# A minibinder against an AcrR family regulator

An arginine projects from a helix of the target, right beside a patch of leucine, valine and alanine. Its charged tip can take hydrogen bonds or a salt bridge, while its stem offers a nonpolar surface. The target is an AcrR family transcriptional regulator from unclassified Gammaproteobacteria, possibly a single domain of it, and the binder is an 89-residue minibinder. All structures and effects on binding described here come from computation, not experiment.

Target sequence: MAQRSKKDHIVACALPLFLEHGFKGTSIDMVVRASEVSKPTVYNHFPDKAALMLAVMLAWIENNKPLIMPVKDMDALDAFIRTHWLTDQAIRLYALVIGEGRRFPAARKLFWEQFDRLWQVAFGYVCERSPNLERAVVEPRLQRQLLDRLRQQ

Starting binder: SDDLINALFAAYILYTQDREAAIEYLKEKIEKLDGKKNPRIKELYERILDMLENSSNSKVDKLFKYIEKIMGLSDEEIIDKLNEYLDSQ

Modelled complex:
């Protein structure tokens, strides 16, 4: 079992709070209670909630790197999207970033540049290696599936 | 278009799954690339491929972490910085 710093522990405890309550709905006091780390120690690591959100986003992205694998047809692509890209957590983060992202601009930038963009690169490669998948058909399908999932939020 | 940074990220994503898959990908990119139109990019891919084939996982991890750091720069700046990084290895 790997030893975890107080900083990493605070980040791990904050993620589910942001996902459940949103950025505005999560307070530092909630993080203090969930992590059992003193309020002064939390502020020593994270001067404000946006700094904490940035650390949470960085950790989440590191654990949710895109996956590339062969996909034989559109039904397999749809299943791949649901399983690996548009997971429940990913959709909650998309919704949070779109709805409240101006309150955490550094974390918002990171999410678009290093999660969303990397997935678009991954799908580009999947199309190159999948003769039955045309990029011009796949790209609009990715956008439509994301939009549909966000509308269900 | 198939720009430089997208190819570098595809190699990175594949590397995180299977180092041999990243090697195969770069070999294919080099083979398909018109060296007369893109000589600096072809040379860069060849140097990164050499790292993937011949260096420790630790060195390759550091290379890709550096690539992440410079991803916001222009293609010309990325090429210059990566060549400088590779020269120091």
């Amino acid at each position: 079992m790997a030893q975890r710093s107080k900083k990493d522990h605070i980040v791990a405890c904050a993620l589910p709070l942001f996902l459940e309550h949103g950025f505005k709905g999560t307070s530092i006091d909630m993080v203090v209670r969930a992590s059992e780390v003193s309020k002064p120690t939390v502020y020593n690591h994270f001067p404000d909630k946006a700094a904490l959100m940035l650390a949470v986003m960085l950790a989440w992205i590191e654990n949710n790197k895109p996956l590339i694998m062969p996909v034989k047809d559109m039904d397999a692509l749809d299943a791949f999207i649901r399983t690996h890209w548009l997971t429940d957590q990913a959709i909650r983060l998309y919704a949070l970033v779109i709805g409240e992202g101006r309150r955490f601009p550094a974390a918002r930038k990171l999410f678009w540049e290093q999660f969303d963009r990397l997935w678009q690169v991954a799908f580009g490669y999947v199309c190159e290696r999948s003769p039955n998948l045309e990029r011009a058909v796949v790209e609009p399908r990715l956008q439509r599936q994301l939009l549909d999932r966000l509308r269900q939020q | 278009s198939d720009d430089l940074i997208n190819a570098l990220f595809a190699a990175y994503i594949l590397y995180t799954q299977d180092r041999e898959a990243a090697i195969e990908y770069l070999k294919e990119k080099i083979e398909k690339l018109d060296g007369k139109k893109n000589p600096r990019i072809k040379e860069l891919y060849e140097r990164i491929l050499d790292m993937l084939e011949n260096s420790s996982n630790s060195k390759v991890d550091k290379l890709f972490k550096y690539i992440e750091k410079i991803m916001g720069l222009s293609d010309e700046e990325i090429i210059d910085k990566l060549n400088e990084y590779l020269d120091s290895q």

The arginine is the target's R117, and the patch is L118, V121 and A122. The binder's helix 1 lies across this surface and extends to the target loop from K65 to I68. Helix 2 meets the target's Y125 and R129, while helix 4 and the loop after it approach the target's E62, K65, E113 and Q114. Each mutant is made from the running best and compared with it.

## 1. K65W

In this binder, K65W is predicted to leave binding essentially unaltered. The binder's K65, on helix 4, forms a salt bridge with the target's E62, whereas tryptophan finds no lasting partner. The bridge seems to contribute little, and the starting design remains the running best.

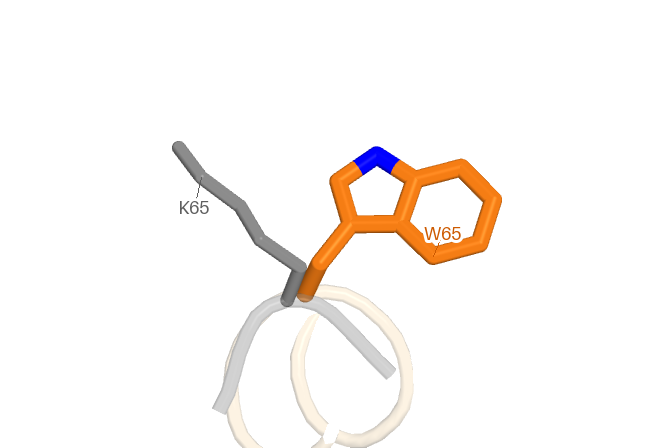
K65W, with the old binder laid onto the new pose and no target residue near enough to draw; close-ups show the old side chain in gray, the new in orange and target residues in blue. In every panel, a dashed line is a polar contact in that particular model; only those that persist from model to model count as bonds in the text.

## 2. Q17D

Per the prediction, Q17D appears to compromise binding. The binder's Q17, on helix 1, rests against the target's L67 and I68 and hydrogen-bonds to the I68 backbone. Aspartate is shorter, charged and unable to donate a hydrogen bond, which may suit this loop poorly. The mutant cannot be placed reliably on the target, so that explanation is tentative. Q17 stays.

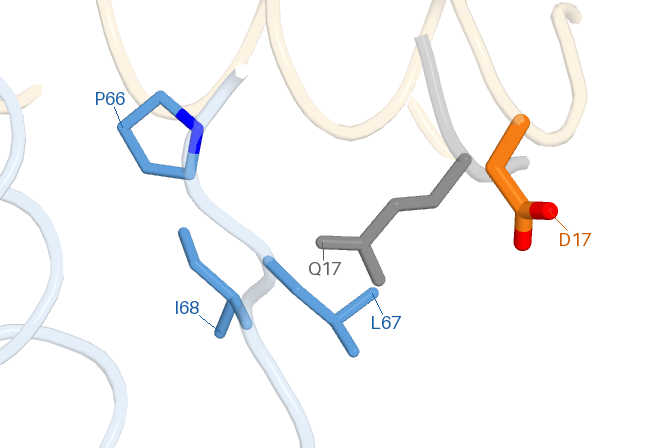
Q17D beside the target's P66, L67 and I68.

## 3. K65P

The computed verdict on K65P is a neutral change. The salt bridge to the target's E62 again disappears, and proline makes no stable contact in its place, although the binder's E68 now touches the target's Q114. With two very different replacements tolerated, the bridge looks dispensable. The mutation is not kept.

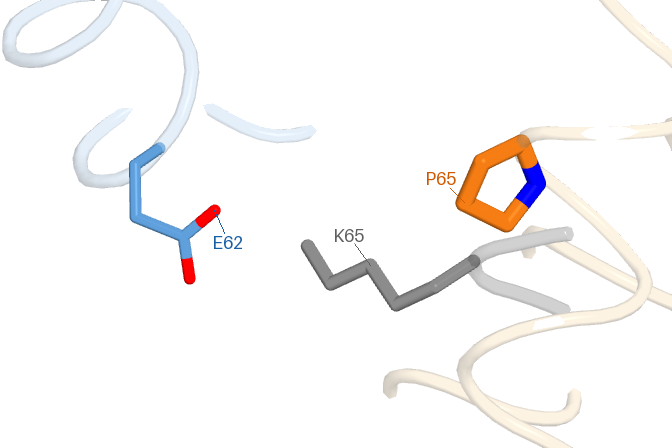
K65P with the target's E62.

## 4. Y12W

Here Y12W keeps predicted binding steady. The binder's Y12, on helix 1, only grazes the target's K65, while the larger indole reaches the target's L118. That nonpolar contact brings no clear benefit, and tyrosine is retained.

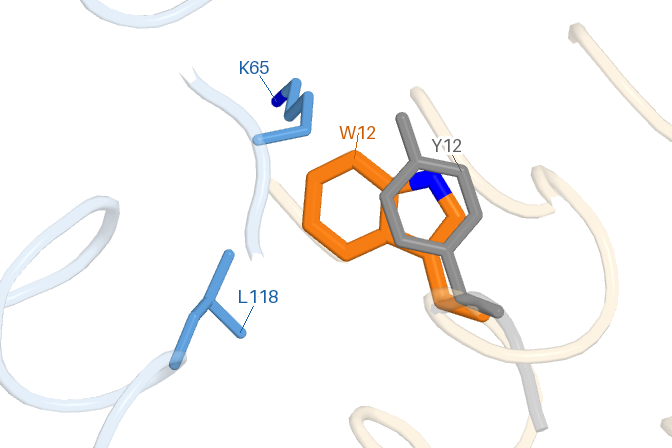
Y12W with the target's K65 and L118.

## 5. Q17W

Introduced into this binder, Q17W is a setback for modelled binding. As with aspartate, the pose is too uncertain to show what replaces glutamine's contacts with the target's L67 and I68. Since both a small acid and a bulky aromatic fare worse, the loop probably favors a slender, neutral side chain that can bond to its backbone. Q17 stays again.

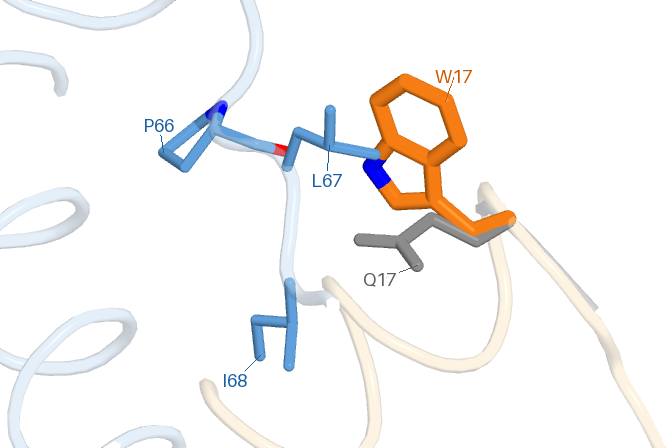
Q17W, laid onto the earlier design's pose, beside the target's P66, L67 and I68.

## 6. F9D

With F9D, the binder is expected to hold the target more firmly. The phenylalanine on helix 1 contacts only the target's L118. Aspartate keeps that contact, adds V121 and forms a salt bridge with R117.

The surroundings shift too. The binder's Y12, T16 and E68 settle against the target's L118, K65 and Q114, respectively, while its N6 lets go of R117 and V121 and its K65 leaves E62. The gain could reflect the charge pair or a better fit for a smaller side chain. This mutant becomes the running best.

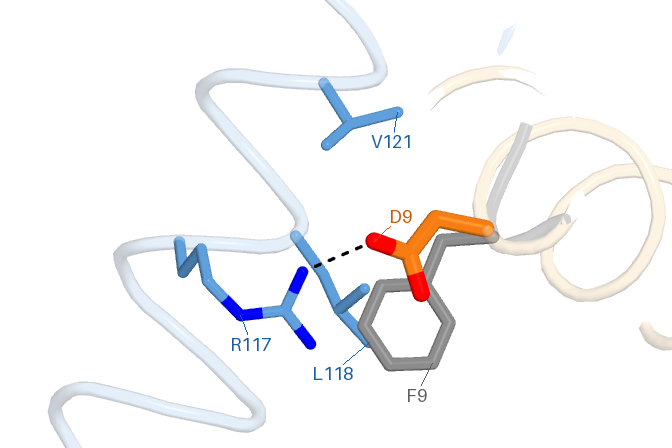
F9D with the target's R117, L118 and V121.

## 7. L33V

In this binder, L33V makes no appreciable difference to computed binding. Position 33 lies in a binder loop where neither leucine nor valine maintains contact with the target, so a small effect is unsurprising. The running best is unchanged.

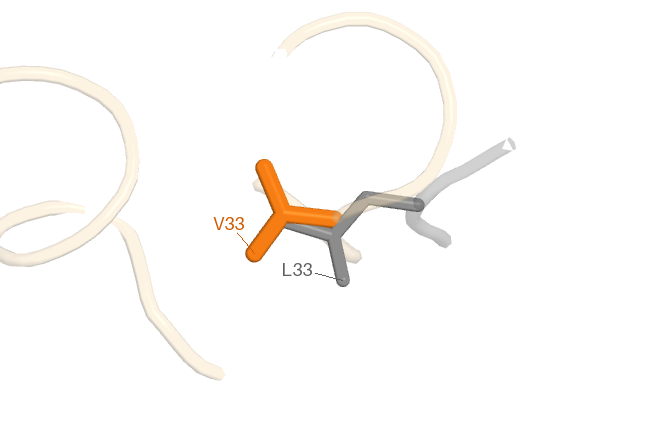
L33V, with no target residue near enough to draw.

## 8. T16Q

According to the model, T16Q appears to weaken binding. Both threonine and glutamine at this helix 1 position lean on the target's K65, but in the mutant the binder's Y12 and I13 lose touch with the target's L118. Glutamine may unsettle that packing without adding a bond in return. It is not carried forward.

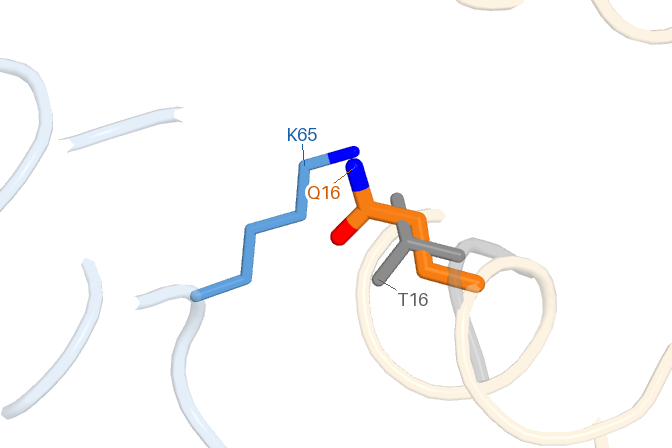
T16Q with the target's K65.

## 9. M71Q

The predicted result for M71Q is an improvement. In the running best, this methionine in the loop after helix 4 only brushes the target's R117. Glutamine hydrogen-bonds to both Q114 and R117 on the target. An amide can donate and accept hydrogen bonds, which plausibly suits this polar edge of the site. The mutation joins the running best.

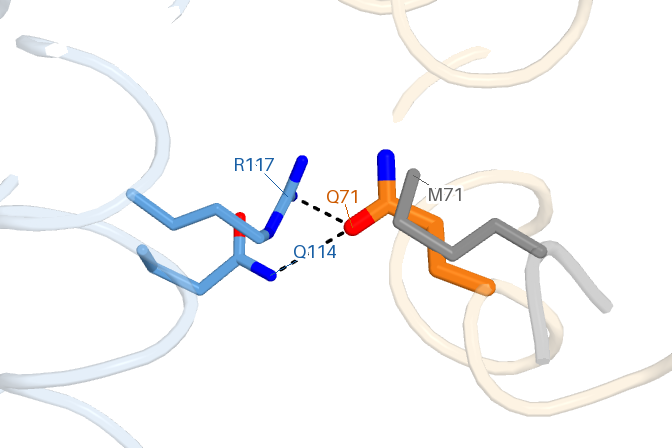
M71Q with the target's Q114 and R117.

## 10. D9L

Here D9L raises predicted binding. Leucine gives up the salt bridge with the target's R117 but nestles against that residue, along with L118 and V121. The binder's N6 regains its hydrogen bond to R117. Its Q71 trades a bond to R117 for one to the target's E113 backbone, and its T16 leaves the target's K65.

Position 9 therefore does not need a charge. Leucine resembles aspartate in shape and is smaller than phenylalanine, so it may preserve the fit while better matching the hydrophobic patch. L9 enters the running best.

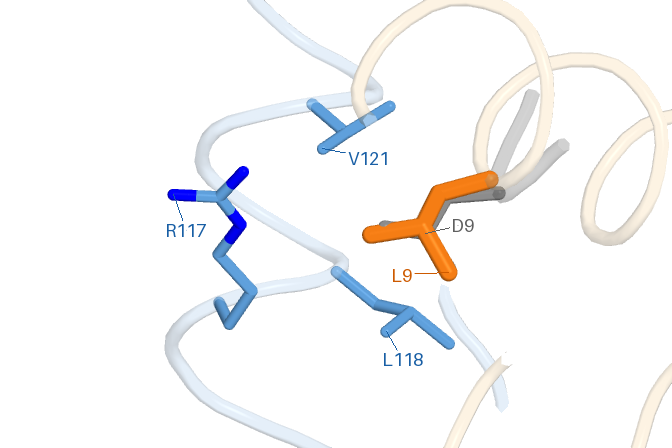
D9L with the target's R117, L118 and V121.

## 11. T16R

Introduced into this binder, T16R is an improvement for computed binding. By now threonine has no persistent target contact. Arginine runs alongside the target's K65 and hydrogen-bonds to the backbone of P66. The binder's I13 shifts from the target's P66 to L67, while a hydrogen bond from its Y12 to the target's K65 and the bridge from its own K65 to E62 are lost.

Placing two positive charges close together would normally be unfavorable. Arginine's reach to the backbone, which glutamine did not achieve, may help offset that cost. R16 is carried forward.

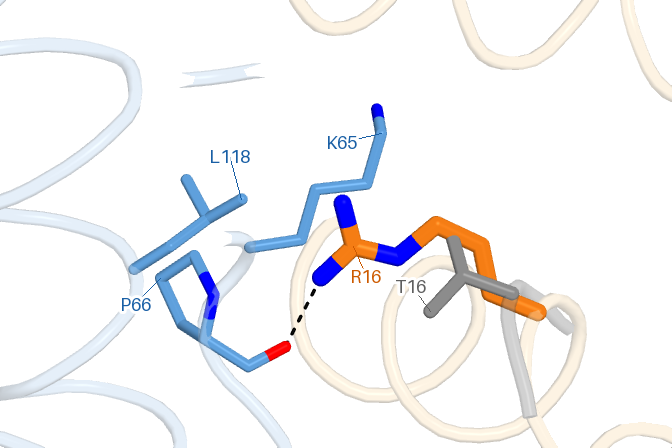
T16R with the target's K65, P66 and L118.

## 12. L9A

With L9A, the binder is predicted to hold the target far less firmly. Alanine still touches the target's V121 but falls short of R117 and L118. The binder's Q71 also swings from the target's E113 back to R117. A lone methyl group probably leaves a gap at the center of the interface, so smaller is useful here only up to a point. L9 stays.

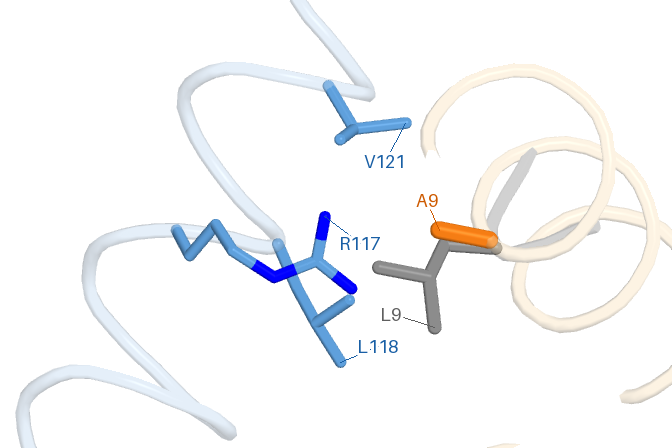
L9A with the target's R117, L118 and V121.

## 13. N6D

In this binder, N6D does not noticeably alter modelled binding. On helix 1, asparagine's hydrogen bond to the target's R117 becomes a salt bridge, and contact with V121 persists. The binder's R16 and K65 both pair with the target's E62, but its L9 loses contact with R117. The added charge pairs yield no net gain, and N6 is retained.

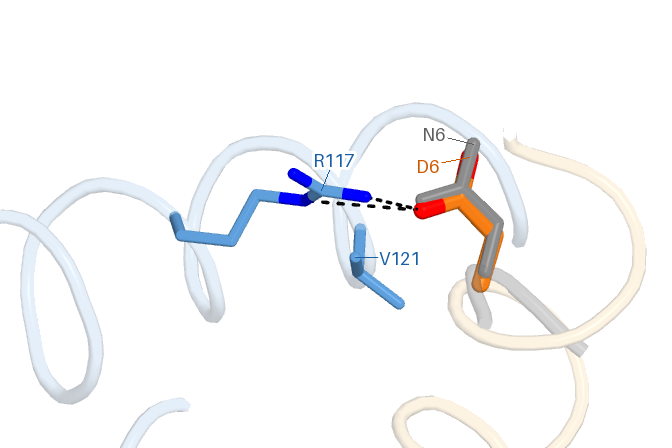
N6D with the target's R117 and V121.

## 14. L14V

Per the calculation, L14V appears to be neutral. The binder's L14, on helix 1, spans the target's I68 and Y125, while the shorter valine reaches only Y125. The binder's I13 moves from the target's L67 to P66, and its R16 and K65 form salt bridges with E62. Either the I68 contact matters little or these shifts compensate. The running best keeps leucine.

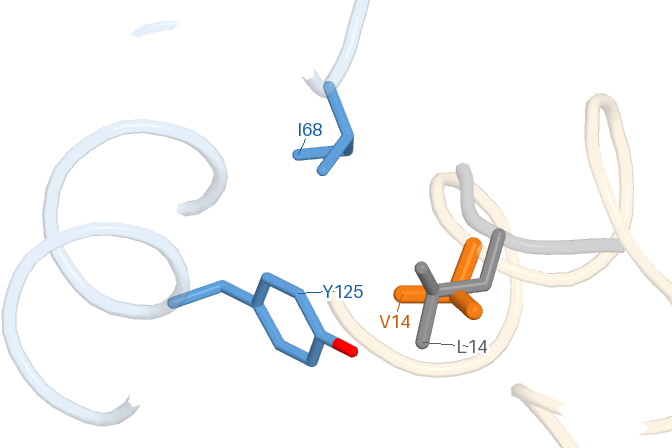
L14V with the target's I68 and Y125.

## 15. I5M and E68L

Taken together, I5M and E68L come out as a predicted improvement. On helix 1, isoleucine only skims the target's R117, whereas methionine lies against it. On helix 4, leucine keeps glutamate's contact with the target's Q114 and also reaches L118. The binder's Q71 recovers its hydrogen bond to R117.

Both mutations plausibly extend nonpolar coverage of the target helix, but neither is tested alone, so the credit cannot be divided. Both enter the running best.

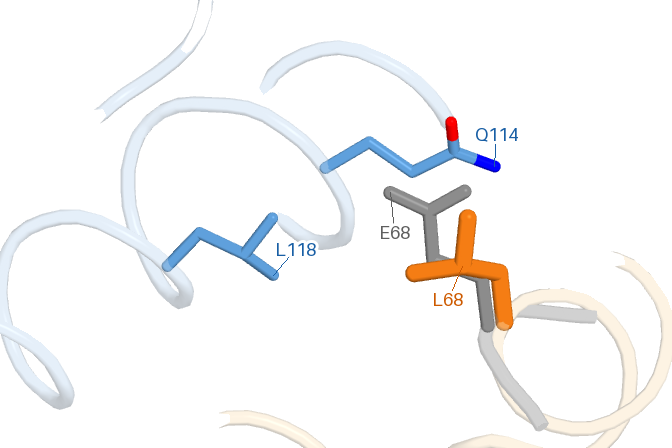
E68L with the target's Q114 and L118.

## 16. E28D

Here E28D keeps computed binding level. Both acids at this helix 2 position form a salt bridge with the target's R129, whose flexible side chain can presumably accommodate the shorter partner. E28 is retained.

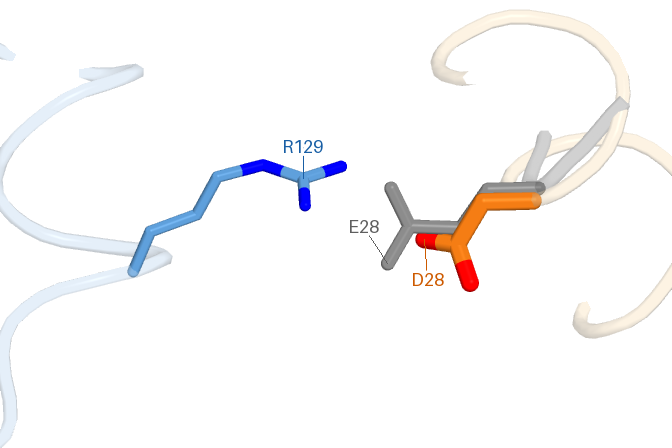
E28D with the target's R129.

## 17. L14V

Introduced into the updated binder, L14V is again a neutral change for predicted binding. Valine touches the target's Y125 but misses I68. This time the binder's I13 loses the target's L67, and its R16 loses both the P66 backbone bond and its closeness to the target's K65, with no new salt bridges. Leucine's extra reach thus seems optional, and the P66 bond may not fully explain arginine's earlier benefit. The mutation is not kept.

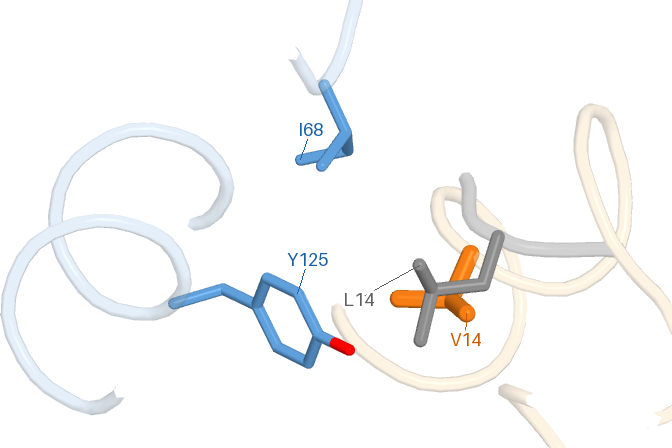
L14V in the updated binder, with the target's I68 and Y125.

## 18. I13L and L68F

With I13L and L68F, the binder is expected to hold the target less firmly. Leucine at position 13 on helix 1 exchanges the target's L67 for P66 while retaining I68, L118, V121 and A122. Phenylalanine on helix 4 meets the target's Q114 and L118, as leucine did. The binder's Q71 loses its bond to the target's E113 backbone.

These modest differences do not clearly explain the decline, and neither mutation can be singled out. Both are dropped.

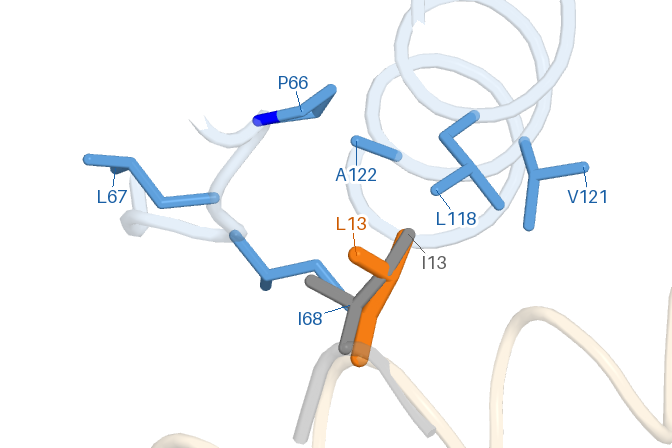
I13L with the target's P66, L67, I68, L118, V121 and A122.

## What this target wants from a binder

The overall best design is mutant 15, which differs from the start by I5M, F9L, T16R, E68L and M71Q. Its predicted binding is far better than that of the starting design, and its interface is modelled with confidence.

Final binder: SDDLMNALLAAYILYRQDREAAIEYLKEKIEKLDGKKNPRIKELYERILDMLENSSNSKVDKLFKYILKIQGLSDEEIIDKLNEYLDSQ

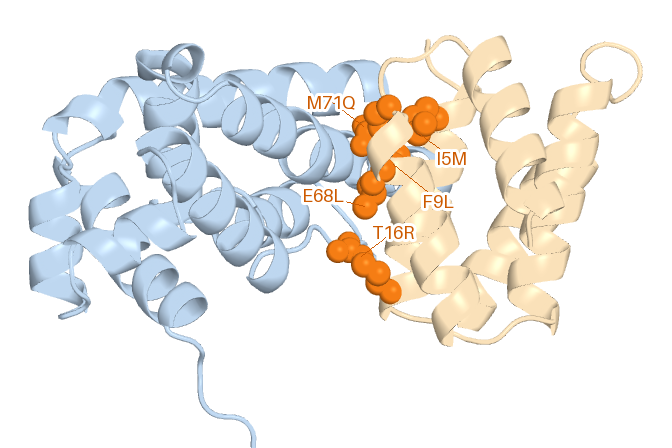
The final complex, with the target in pale blue, the binder in pale orange and side chains that differ from the start as orange spheres.

The predictions favor a nonpolar center over the target's L118, V121 and the stem of R117. Binder position 9 gives the clearest signal: leucine does best, aspartate beats phenylalanine, and alanine is very costly. The binder's I13 links this patch to the target loop, with Y12 alongside. M5 and L68 extend the coverage, though they are supported only as a pair.

Around that center, the predictions favor side chains able to hydrogen-bond: Q17 to the target's I68 backbone, R16 reaching toward its P66 backbone, and Q71 to its E113 backbone and R117. Binder position 6 accepts asparagine or aspartate, position 14 leucine or valine, and position 28 either acid opposite the target's R129.

The changes to avoid, by these predictions, are alanine at binder position 9, glutamine at 16, aspartate or tryptophan at 17, and I13L combined with L68F. Salt bridges to the target's E62 appear to offer little, and close packing beside R117 seems worth more than pairing with its charge.